Substitutions in a nanobody modelled against a Sporosarcina transposase domain

The starting design was a nanobody of 121 residues that sat against its target with all three CDR loops and part of its framework. The target was a transposase IS4-like domain-containing protein from an unclassified Sporosarcina, possibly just one domain of it. The structures and every change in binding described here were computed, and nothing was measured at the bench.

Target sequence: MQFLLRVRKTFRVETIRAYKPTHPYVKRNNLVSILTRKEICQYIEFVDEEGTTFHLLTNRLDLSETKILETYKNRWYIELFFKWIKQHLRVNHLFSHSPKGIWNQMFITLITFALI

Starting nanobody: QVQLVESGGGLVQAGGSLRLSCAASGFIFSESVMAWYRQAPGKEREWVAAIDVGDGDARYADSVKGRFTISRDNAKNTVYLQMNSLKPEDTAVYYCNVLQRYDNRPILMYWGQGTQVTVSA

Modelled complex:
Amino acid sequence: MQFLLRVRKTFRVETIRAYKPTHPYVKRNNLVSILTRKEICQYIEFVDEEGTTFHLLTNRLDLSETKILETYKNRWYIELFFKWIKQHLRVNHLFSHSPKGIWNQMFITLITFALI
Amino acid sequence: QVQLVESGGGLVQAGGSLRLSCAASGFIFSESVMAWYRQAPGKEREWVAAIDVGDGDARYADSVKGRFTISRDNAKNTVYLQMNSLKPEDTAVYYCNVLQRYDNRPILMYWGQGTQVTVSA
Repeated sequence: MQFLLRVRKTFRVETIRAYKPTHPYVKRNNLVSILTRKEICQYIEFVDEEGTTFHLLTNRLDLSETKILETYKNRWYIELFFKWIKQHLRVNHLFSHSPKGIWNQMFITLITFALI
Repeated sequence: QVQLVESGGGLVQAGGSLRLSCAASGFIFSESVMAWYRQAPGKEREWVAAIDVGDGDARYADSVKGRFTISRDNAKNTVYLQMNSLKPEDTAVYYCNVLQRYDNRPILMYWGQGTQVTVSA
């Protein structure tokens, strides 16, 4: 089972080897073990343009630093998009029970998001 | 080219001991991370132990802590797995593995052929 997760900075890992980062935004790239997994993982700490620190854990040793960051960034945008929909248009309180009405509400929500 | 050759497997009764060896060539041994994995029939391959060959620091899976010890001999380019207090659940093919990272590339893994360990009740 493949995964790429953001963890809290307090998440317990045991470092096996610390590698020198090569991507400008990456501050740590470590080979780690964790108690709950039967596999060696990669632990990435990066700081974005705004100074926000992210701690990533993955079993995808086959990905470069760049690809890990791209993969996480794409998921992040999708999560923010659906969070914005829930907050601003209350999609979970549908105006209609018909399939056509549900589709129309979601379409209006997407247009509103694109205007921001 | 990277070569890893495991040896030392065999049949042993529960409570017994075995020492596995992994002879390594084709890379800078002292700069590597080396590991043991195992795979029992019908199960996924699982990590057992790892060692940073440079400083000798070792890490273990919970299921083997206190029973298994990973070590290295830089003069022989060899990594060992001392397995004590063996249980039938430790029955598996044991694989030696080296993990290498060069520059901005992915982490590369190279595997040995495996050695069978069988623990009888």

Numbering runs sequentially along each chain, without an antibody scheme. The nanobody's CDR1 and CDR2 met the target strand from Glu14 to Arg17, with Val33 and Ala50 against target Ile16 and Asp52 in a salt bridge to target Arg17. In the framework, Glu46 paired with target Lys38, and Trp47 lay across target Ser33, Glu39 and Ile40. CDR3 covered target Leu31 and Ile40 and reached the stretches from Tyr19 to Thr22 and from Leu61 to Glu65.

The first variant changed Arg59 to His in CDR2, and it outperformed the starting design in silico. The arginine had formed a salt bridge with target Glu14 and a hydrogen bond to the backbone of target Thr15. Histidine replaced these with a hydrogen bond to Glu14 and still rested against Glu14 and target Ile16. A compact ring may suit this strand better than a long, flexible chain, though the contacts alone did not explain the gain. His59 was carried forward.

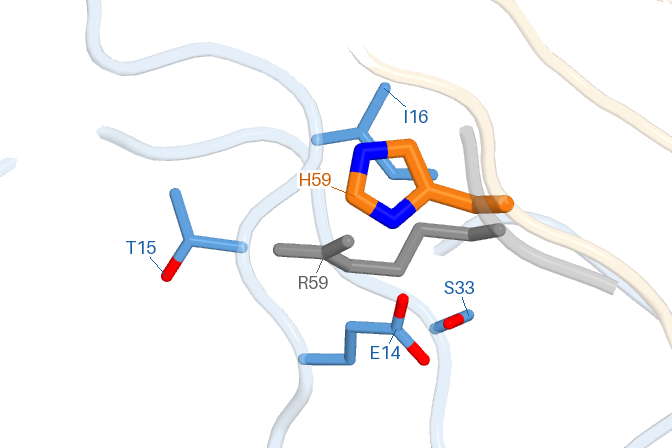
Arg59 to His beside target Glu14, Thr15 and Ile16, with the old side chain in gray, the new one in orange and the target's residues in blue. Only one of the repeated predictions is pictured each time, with dashes for its possible hydrogen bonds; the text goes by what most predictions agree on, which may be fewer bonds.

Arg101 to Glu, in CDR3, was predicted to be deleterious. Arginine had lain against target Tyr19, hydrogen-bonded to target Thr22 and the Lys20 backbone, and paired with target Glu65. Glutamate retained only the Tyr19 contact, and its negative charge was probably unwelcome near Glu65. Arg101 stayed.

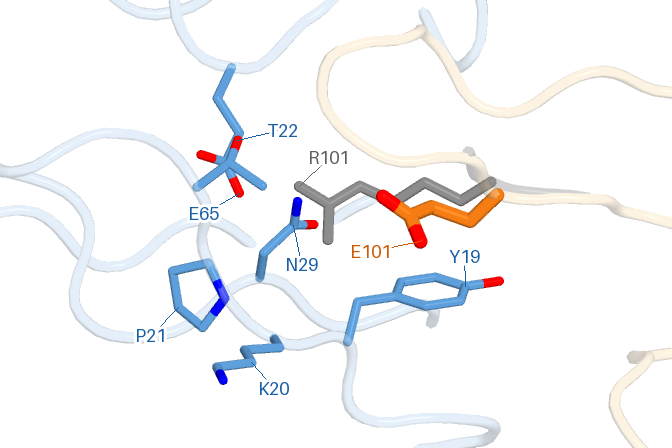
Arg101 to Glu, with target Tyr19, Lys20, Thr22 and Glu65.

Asp57 to Gly in CDR2, together with Leu99 to Phe in CDR3, was superior by the score. Position 57 had no consistent contact with the target in either form. Phe99 kept the leucine's contacts with target Leu31 and Ile40 and also reached target Leu61. Fuller coverage of this hydrophobic patch is a plausible explanation, but the substitutions were not tested apart. Both were kept.

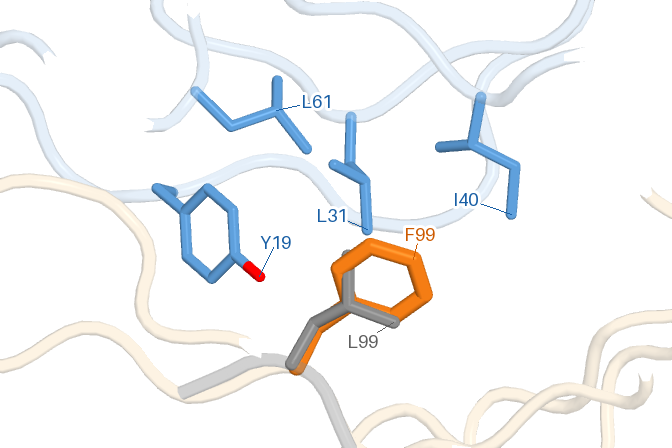
Leu99 to Phe among target Tyr19, Leu31, Ile40 and Leu61.

The next variant combined Ala58 to Lys and His59 to Trp in CDR2 with Ile107 to Asn in CDR3, and it underperformed badly in silico. No reliable binding arrangement emerged, so only the old contacts offered clues. Ala58 had just grazed target Glu14, next to His59, while Ile107 had nestled against target Tyr19, Gln42 and Leu61 and shared a backbone hydrogen bond with Leu61. Added bulk near Glu14 or a polar amide on that largely nonpolar surface could have been responsible. None was retained.

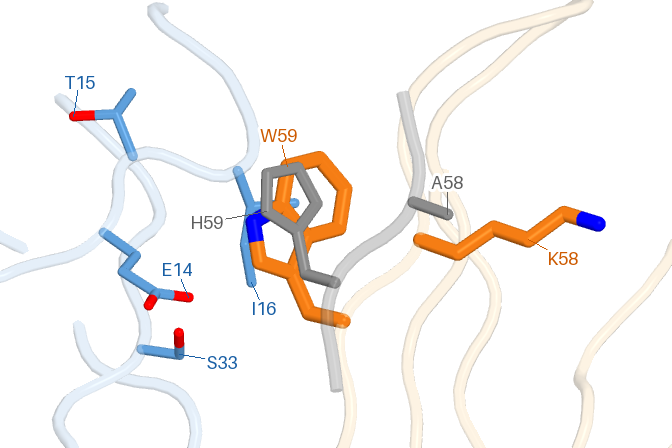
His59 to Trp and Ala58 to Lys, near target Glu14, Thr15 and Ile16.

Arg105 to Gly, Pro106 to Ala and Leu108 to Ile, all in CDR3, were together predicted to be beneficial. Arg105 and Leu108 had made no lasting contact, whereas Gly105 brushed several target residues, including Thr22 and Glu65, and Ile108 met target Asp62. Ala106 touched target Asp62 to Ser64 more lightly than proline had. Nearby, the nanobody's Asn104 gained a backbone hydrogen bond to target Thr22 and a contact with Ser64, while Arg101 lost its bond to Thr22. Glycine and alanine may have freed the loop to settle differently. This variant became the best design so far.

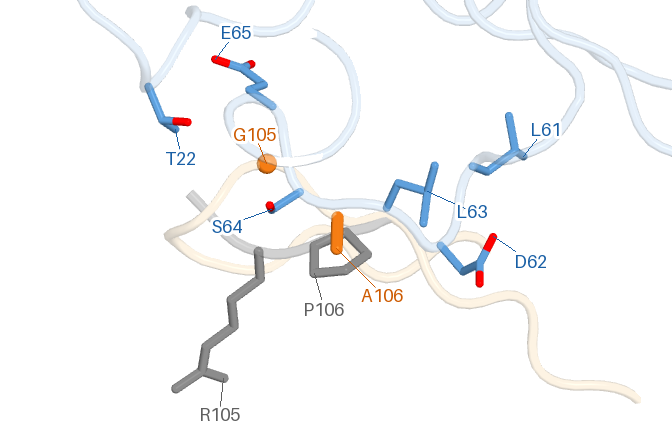
Pro106 to Ala and Arg105 to Gly, with target Thr22 and Leu61 through Glu65.

Reverting His59 to Arg, Phe99 to Leu and Gly105 to Arg gave a variant far inferior by the score. Arg59 regained the bond to the target Thr15 backbone but made none to Glu14, Leu99 fell short of target Leu61, and Arg105 only skimmed target Ser64. The nanobody's Asn104 lost its contact with Ser64 and its backbone bond to target Glu65. A new salt bridge from nanobody Lys65 to target Glu14 evidently did not compensate. The reversions were dropped, with their separate effects unresolved.

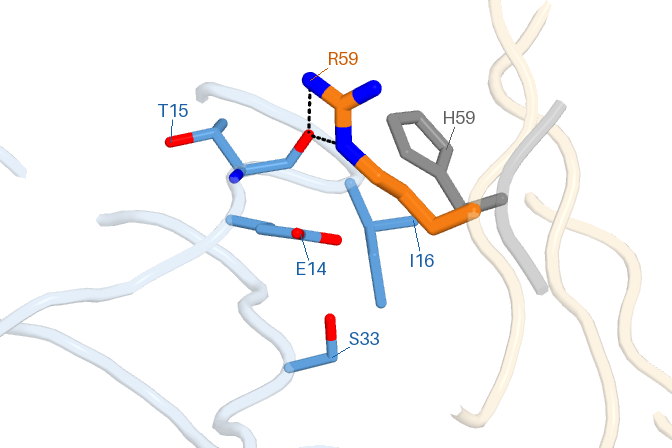
His59 to Arg beside target Glu14, Thr15 and Ile16.

Arg101 to Asn was predicted to be neutral. Asparagine stayed against target Tyr19 but gave up the Lys20 hydrogen bond and the Glu65 salt bridge. The nanobody's Asp103 and Gly105 formed backbone hydrogen bonds to target Thr22 and Asn29 respectively, perhaps offsetting the loss, although Asn104 let go of Thr22. The salt bridge therefore appeared dispensable. With nothing gained overall, Arg101 remained.

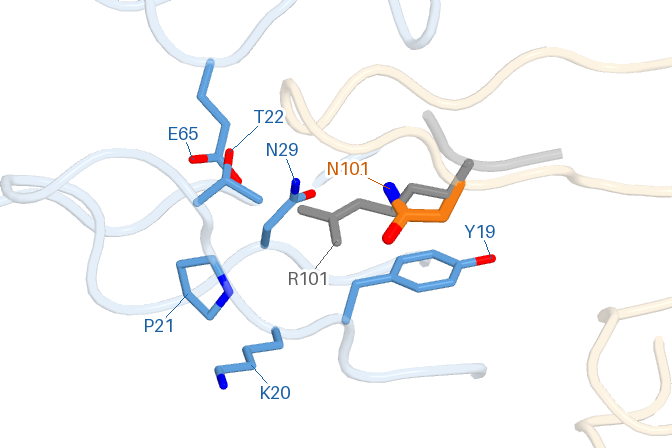
Arg101 to Asn, with target Tyr19, Lys20, Thr22, Asn29 and Glu65.

Pairing Asp52 to Trp in CDR2 with Arg101 to Gly was predicted to be strongly deleterious, and the complex could not be modelled with confidence. Tryptophan put a large neutral ring where a carboxylate had paired with target Arg17, and glycine left no side chain to meet target Tyr19. Either loss could have mattered, and neither substitution was kept.

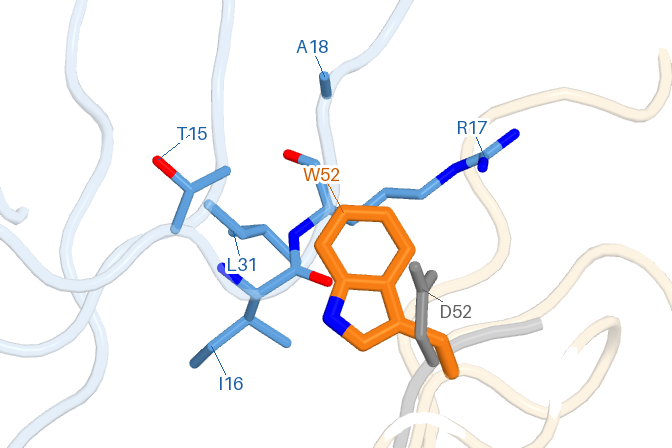
Asp52 to Trp near target Ile16 and Arg17, with the variant superimposed on the earlier design's pose.

A variant carrying His59 to Asp, Arg101 to Glu and, in CDR3, Met109 to Val fell far below the best design so far in silico. It too had no trustworthy placement on the target. The new acids occupied positions that had faced target Glu14 and Glu65, which suggests repulsion, and valine shortened a side chain that had reached target Leu61. All were discarded.

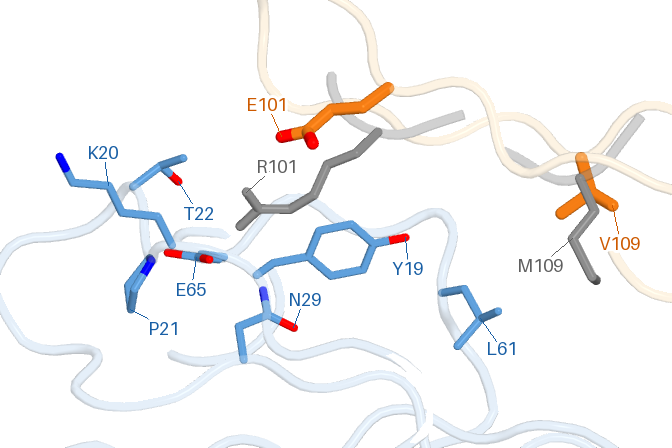
Arg101 to Glu and Met109 to Val near target Tyr19, Leu61 and Glu65, with the variant overlaid on the earlier design's pose.

Arg101 to Glu, now tried alone in the remodelled CDR3, was inferior by the score. As before, only its contact with target Tyr19 survived. The nanobody's Gly105 gained a backbone bond to target Gln42, while Asn104 lost its own to Thr22. Since asparagine had shed the same partners at no net cost, the negative charge was the likelier problem. Arginine stayed in place.

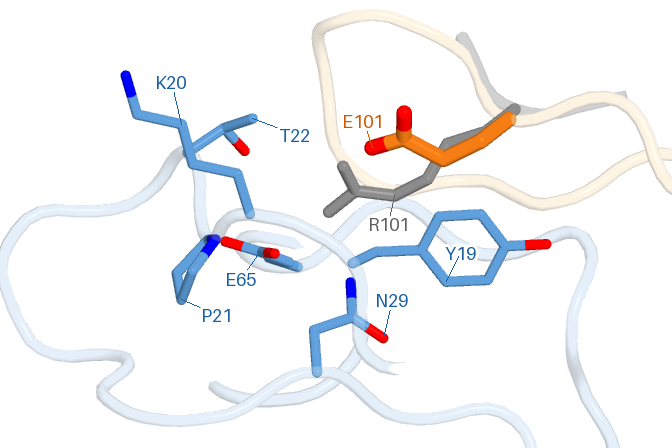
Arg101 to Glu beside target Tyr19, Lys20 and Glu65.

Ala50 to Tyr in CDR2, combined with Phe99 to Thr and Met109 to Leu, underperformed by a wide margin in silico and yielded no dependable complex. Tyrosine may have been too large for the spot where alanine met target Ile16. The small, polar threonine would be expected to cover target Leu31, Ile40 and Leu61 poorly, while leucine was a milder change beside Leu61. The causes could not be separated, and the variant was set aside.

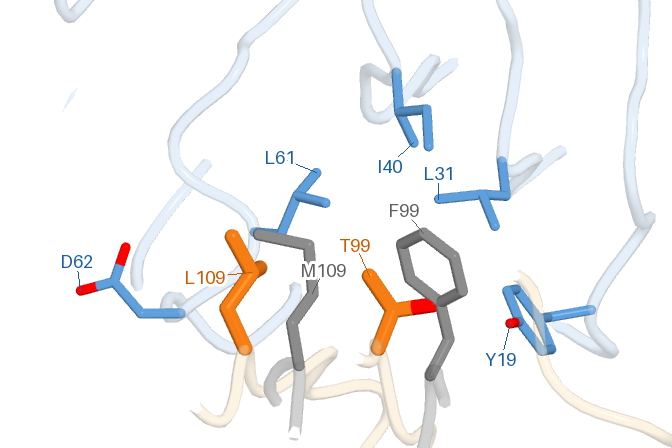
Phe99 to Thr and Met109 to Leu, with target Leu31, Ile40 and Leu61.

Ala50 to Gly on its own was predicted to be highly deleterious. Without its methyl group, the position lost contact with target Ile16, and the nanobody's Ile107 also came away from target Leu31. That was a large penalty for so small a group, perhaps reflecting a cavity at the interface or a looser backbone. Ala50 was retained.

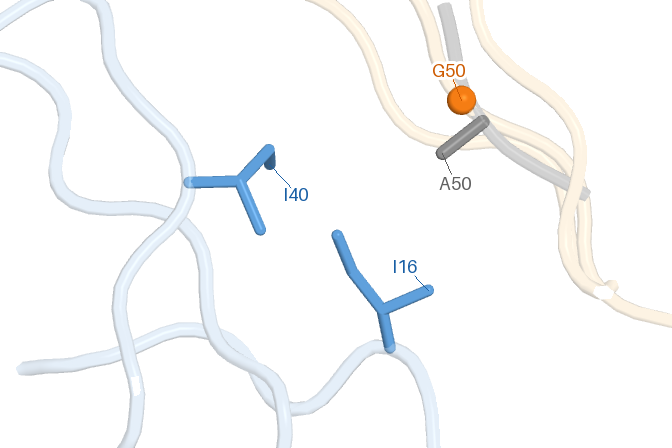
Ala50 to Gly near target Ile16 and Ile40.

Asn104 to Ser, in CDR3, left the score essentially unchanged. Serine preserved the backbone hydrogen bonds with target Thr22 and Glu65 and the contact with target Ser64. Because those bonds involved main-chain atoms, another small polar residue could apparently serve equally well. The best design so far kept Asn104.

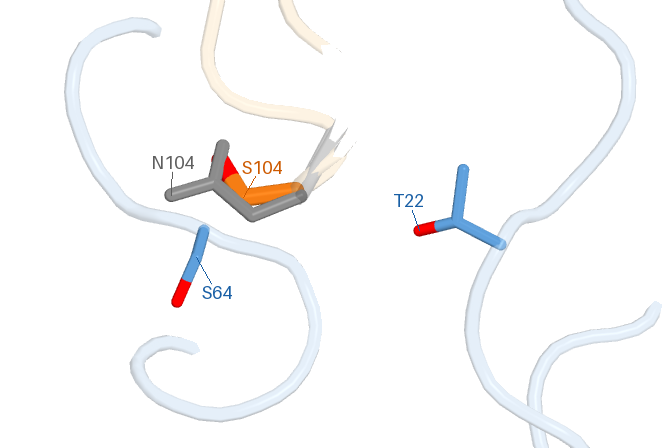
Asn104 to Ser, with target Thr22 and Ser64.

With His59 to Asn, Arg101 to Leu and Ala106 to Leu, the design was markedly inferior by the score. Asn59 still touched target Ile16 but lost Glu14 entirely, and Leu101 kept only target Tyr19. Leu106 pressed more firmly on target Asp62 and Leu63, while the nanobody's Ile108 lost Asp62. The missing Glu14 bond may have contributed, although no substitution was isolated and none went forward.

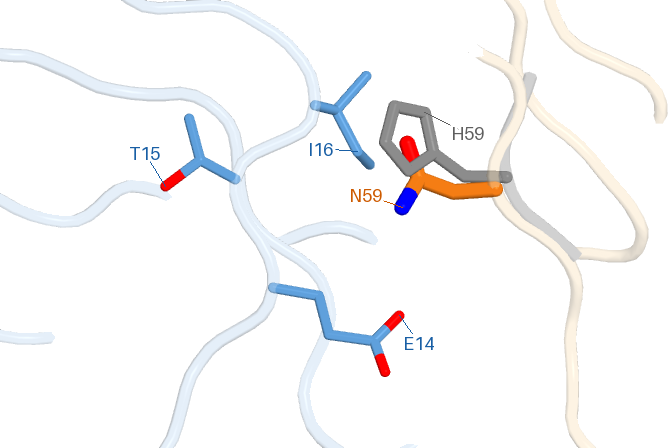
His59 to Asn beside target Glu14, Thr15 and Ile16.

Within CDR3, Asp103 to Pro, Gly105 to Arg and Met109 to Phe together underperformed heavily in silico. Pro103 lost the aspartate's faint contact with target Thr22, Arg105 merely grazed target Ser64, and Phe109 lay against target Leu61 as methionine had. The nanobody's Asn104 lost its hold on target Thr22, Ser64 and Glu65. The Ser64 and Glu65 losses had also accompanied the earlier return to Arg105, hinting that this turn needed glycine, though proline could have distorted it too. The variant was not kept.

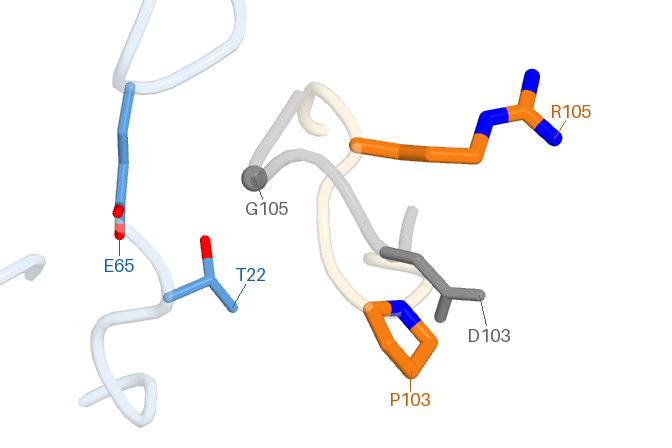
Gly105 to Arg and Asp103 to Pro, with target Thr22 and Glu65.

Asp52 to Asn was predicted to be severely deleterious, leaving no credible model of the complex. Asparagine is nearly the same size as aspartate but lacks the charge for a salt bridge with target Arg17. That ion pair was therefore probably an anchor, which would also fit the earlier result with tryptophan. Asp52 stayed.

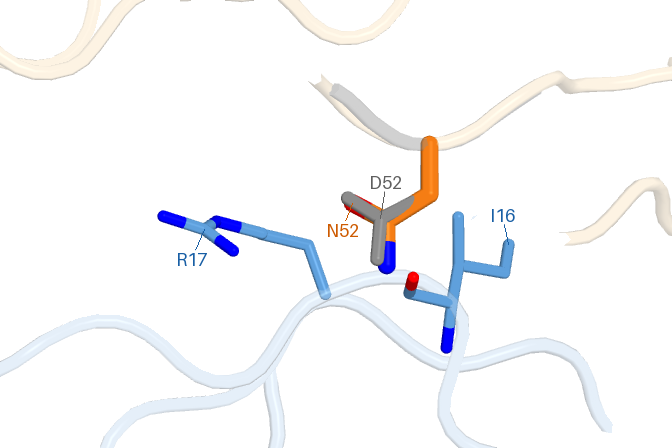
Asp52 to Asn near target Ile16 and Arg17, with the variant placed on the earlier design's pose.

Val33 to Ile in CDR1, along with Arg101 to Lys and Asn104 to Ile, underperformed in silico. Ile33 added target Ile16 to the valine's contacts with Arg17 and Leu31. Lys101, despite its positive charge, kept only target Tyr19, and Ile104 lost the backbone bonds to target Thr22 and Glu65. Branching close to the main chain may have disturbed the turn at 104, but the cost could not be assigned to one substitution. None was adopted.

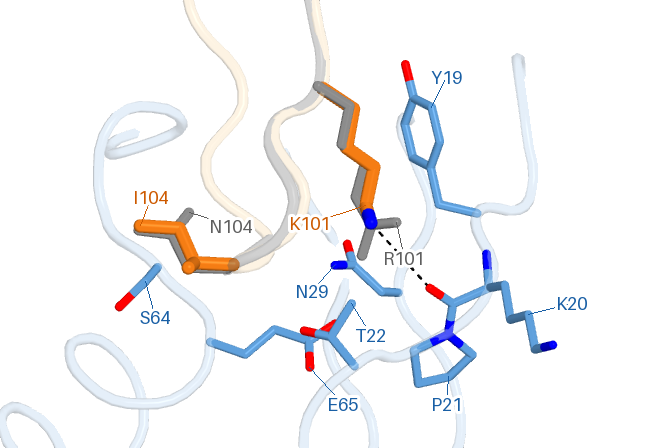
Arg101 to Lys and Asn104 to Ile, with target Tyr19, Thr22, Ser64 and Glu65.

The best design overall carried Asp57 to Gly, Arg59 to His, Leu99 to Phe, Arg105 to Gly, Pro106 to Ala and Leu108 to Ile. It far outperformed the starting design in silico, and its interface was predicted with confidence.

Final nanobody: QVQLVESGGGLVQAGGSLRLSCAASGFIFSESVMAWYRQAPGKEREWVAAIDVGDGGAHYADSVKGRFTISRDNAKNTVYLQMNSLKPEDTAVYYCNVFQRYDNGAIIMYWGQGTQVTVSA

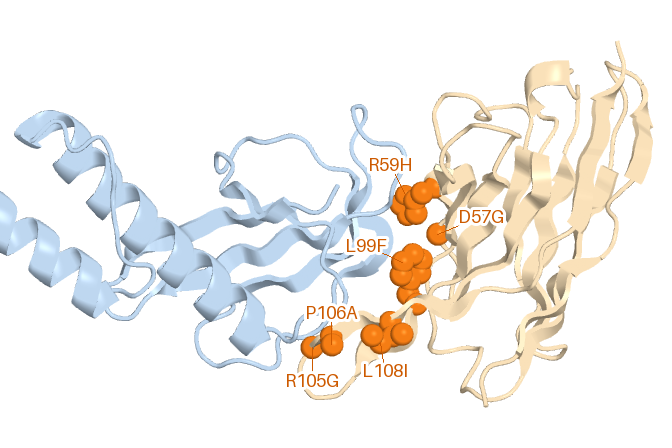
The final complex, with the target in pale blue, the nanobody in pale orange and the side chains that differ from the start as orange spheres.

For this target, the predictions favor a binder with aspartate at 52 to pair with target Arg17, alanine at 50 against target Ile16, and histidine at 59 beside target Glu14. Each is supported by a single substitution. With less certainty, they favor phenylalanine at 99 over the target's Leu31, Ile40 and Leu61 patch, flanked by hydrophobic residues at 107 and 109. They also lean toward a CDR3 turn with a small polar residue at 104, followed by Gly105, Ala106 and, further on, Ile108. Position 101 can present arginine or asparagine to target Tyr19. Framework Glu46 and Trp47 held the target's Lys38 loop in both the starting and final models, but were never varied. The predictions argue against an acid at 101, loss of the charge at 52 and glycine at 50, and more tentatively against bulk at 50 or 105.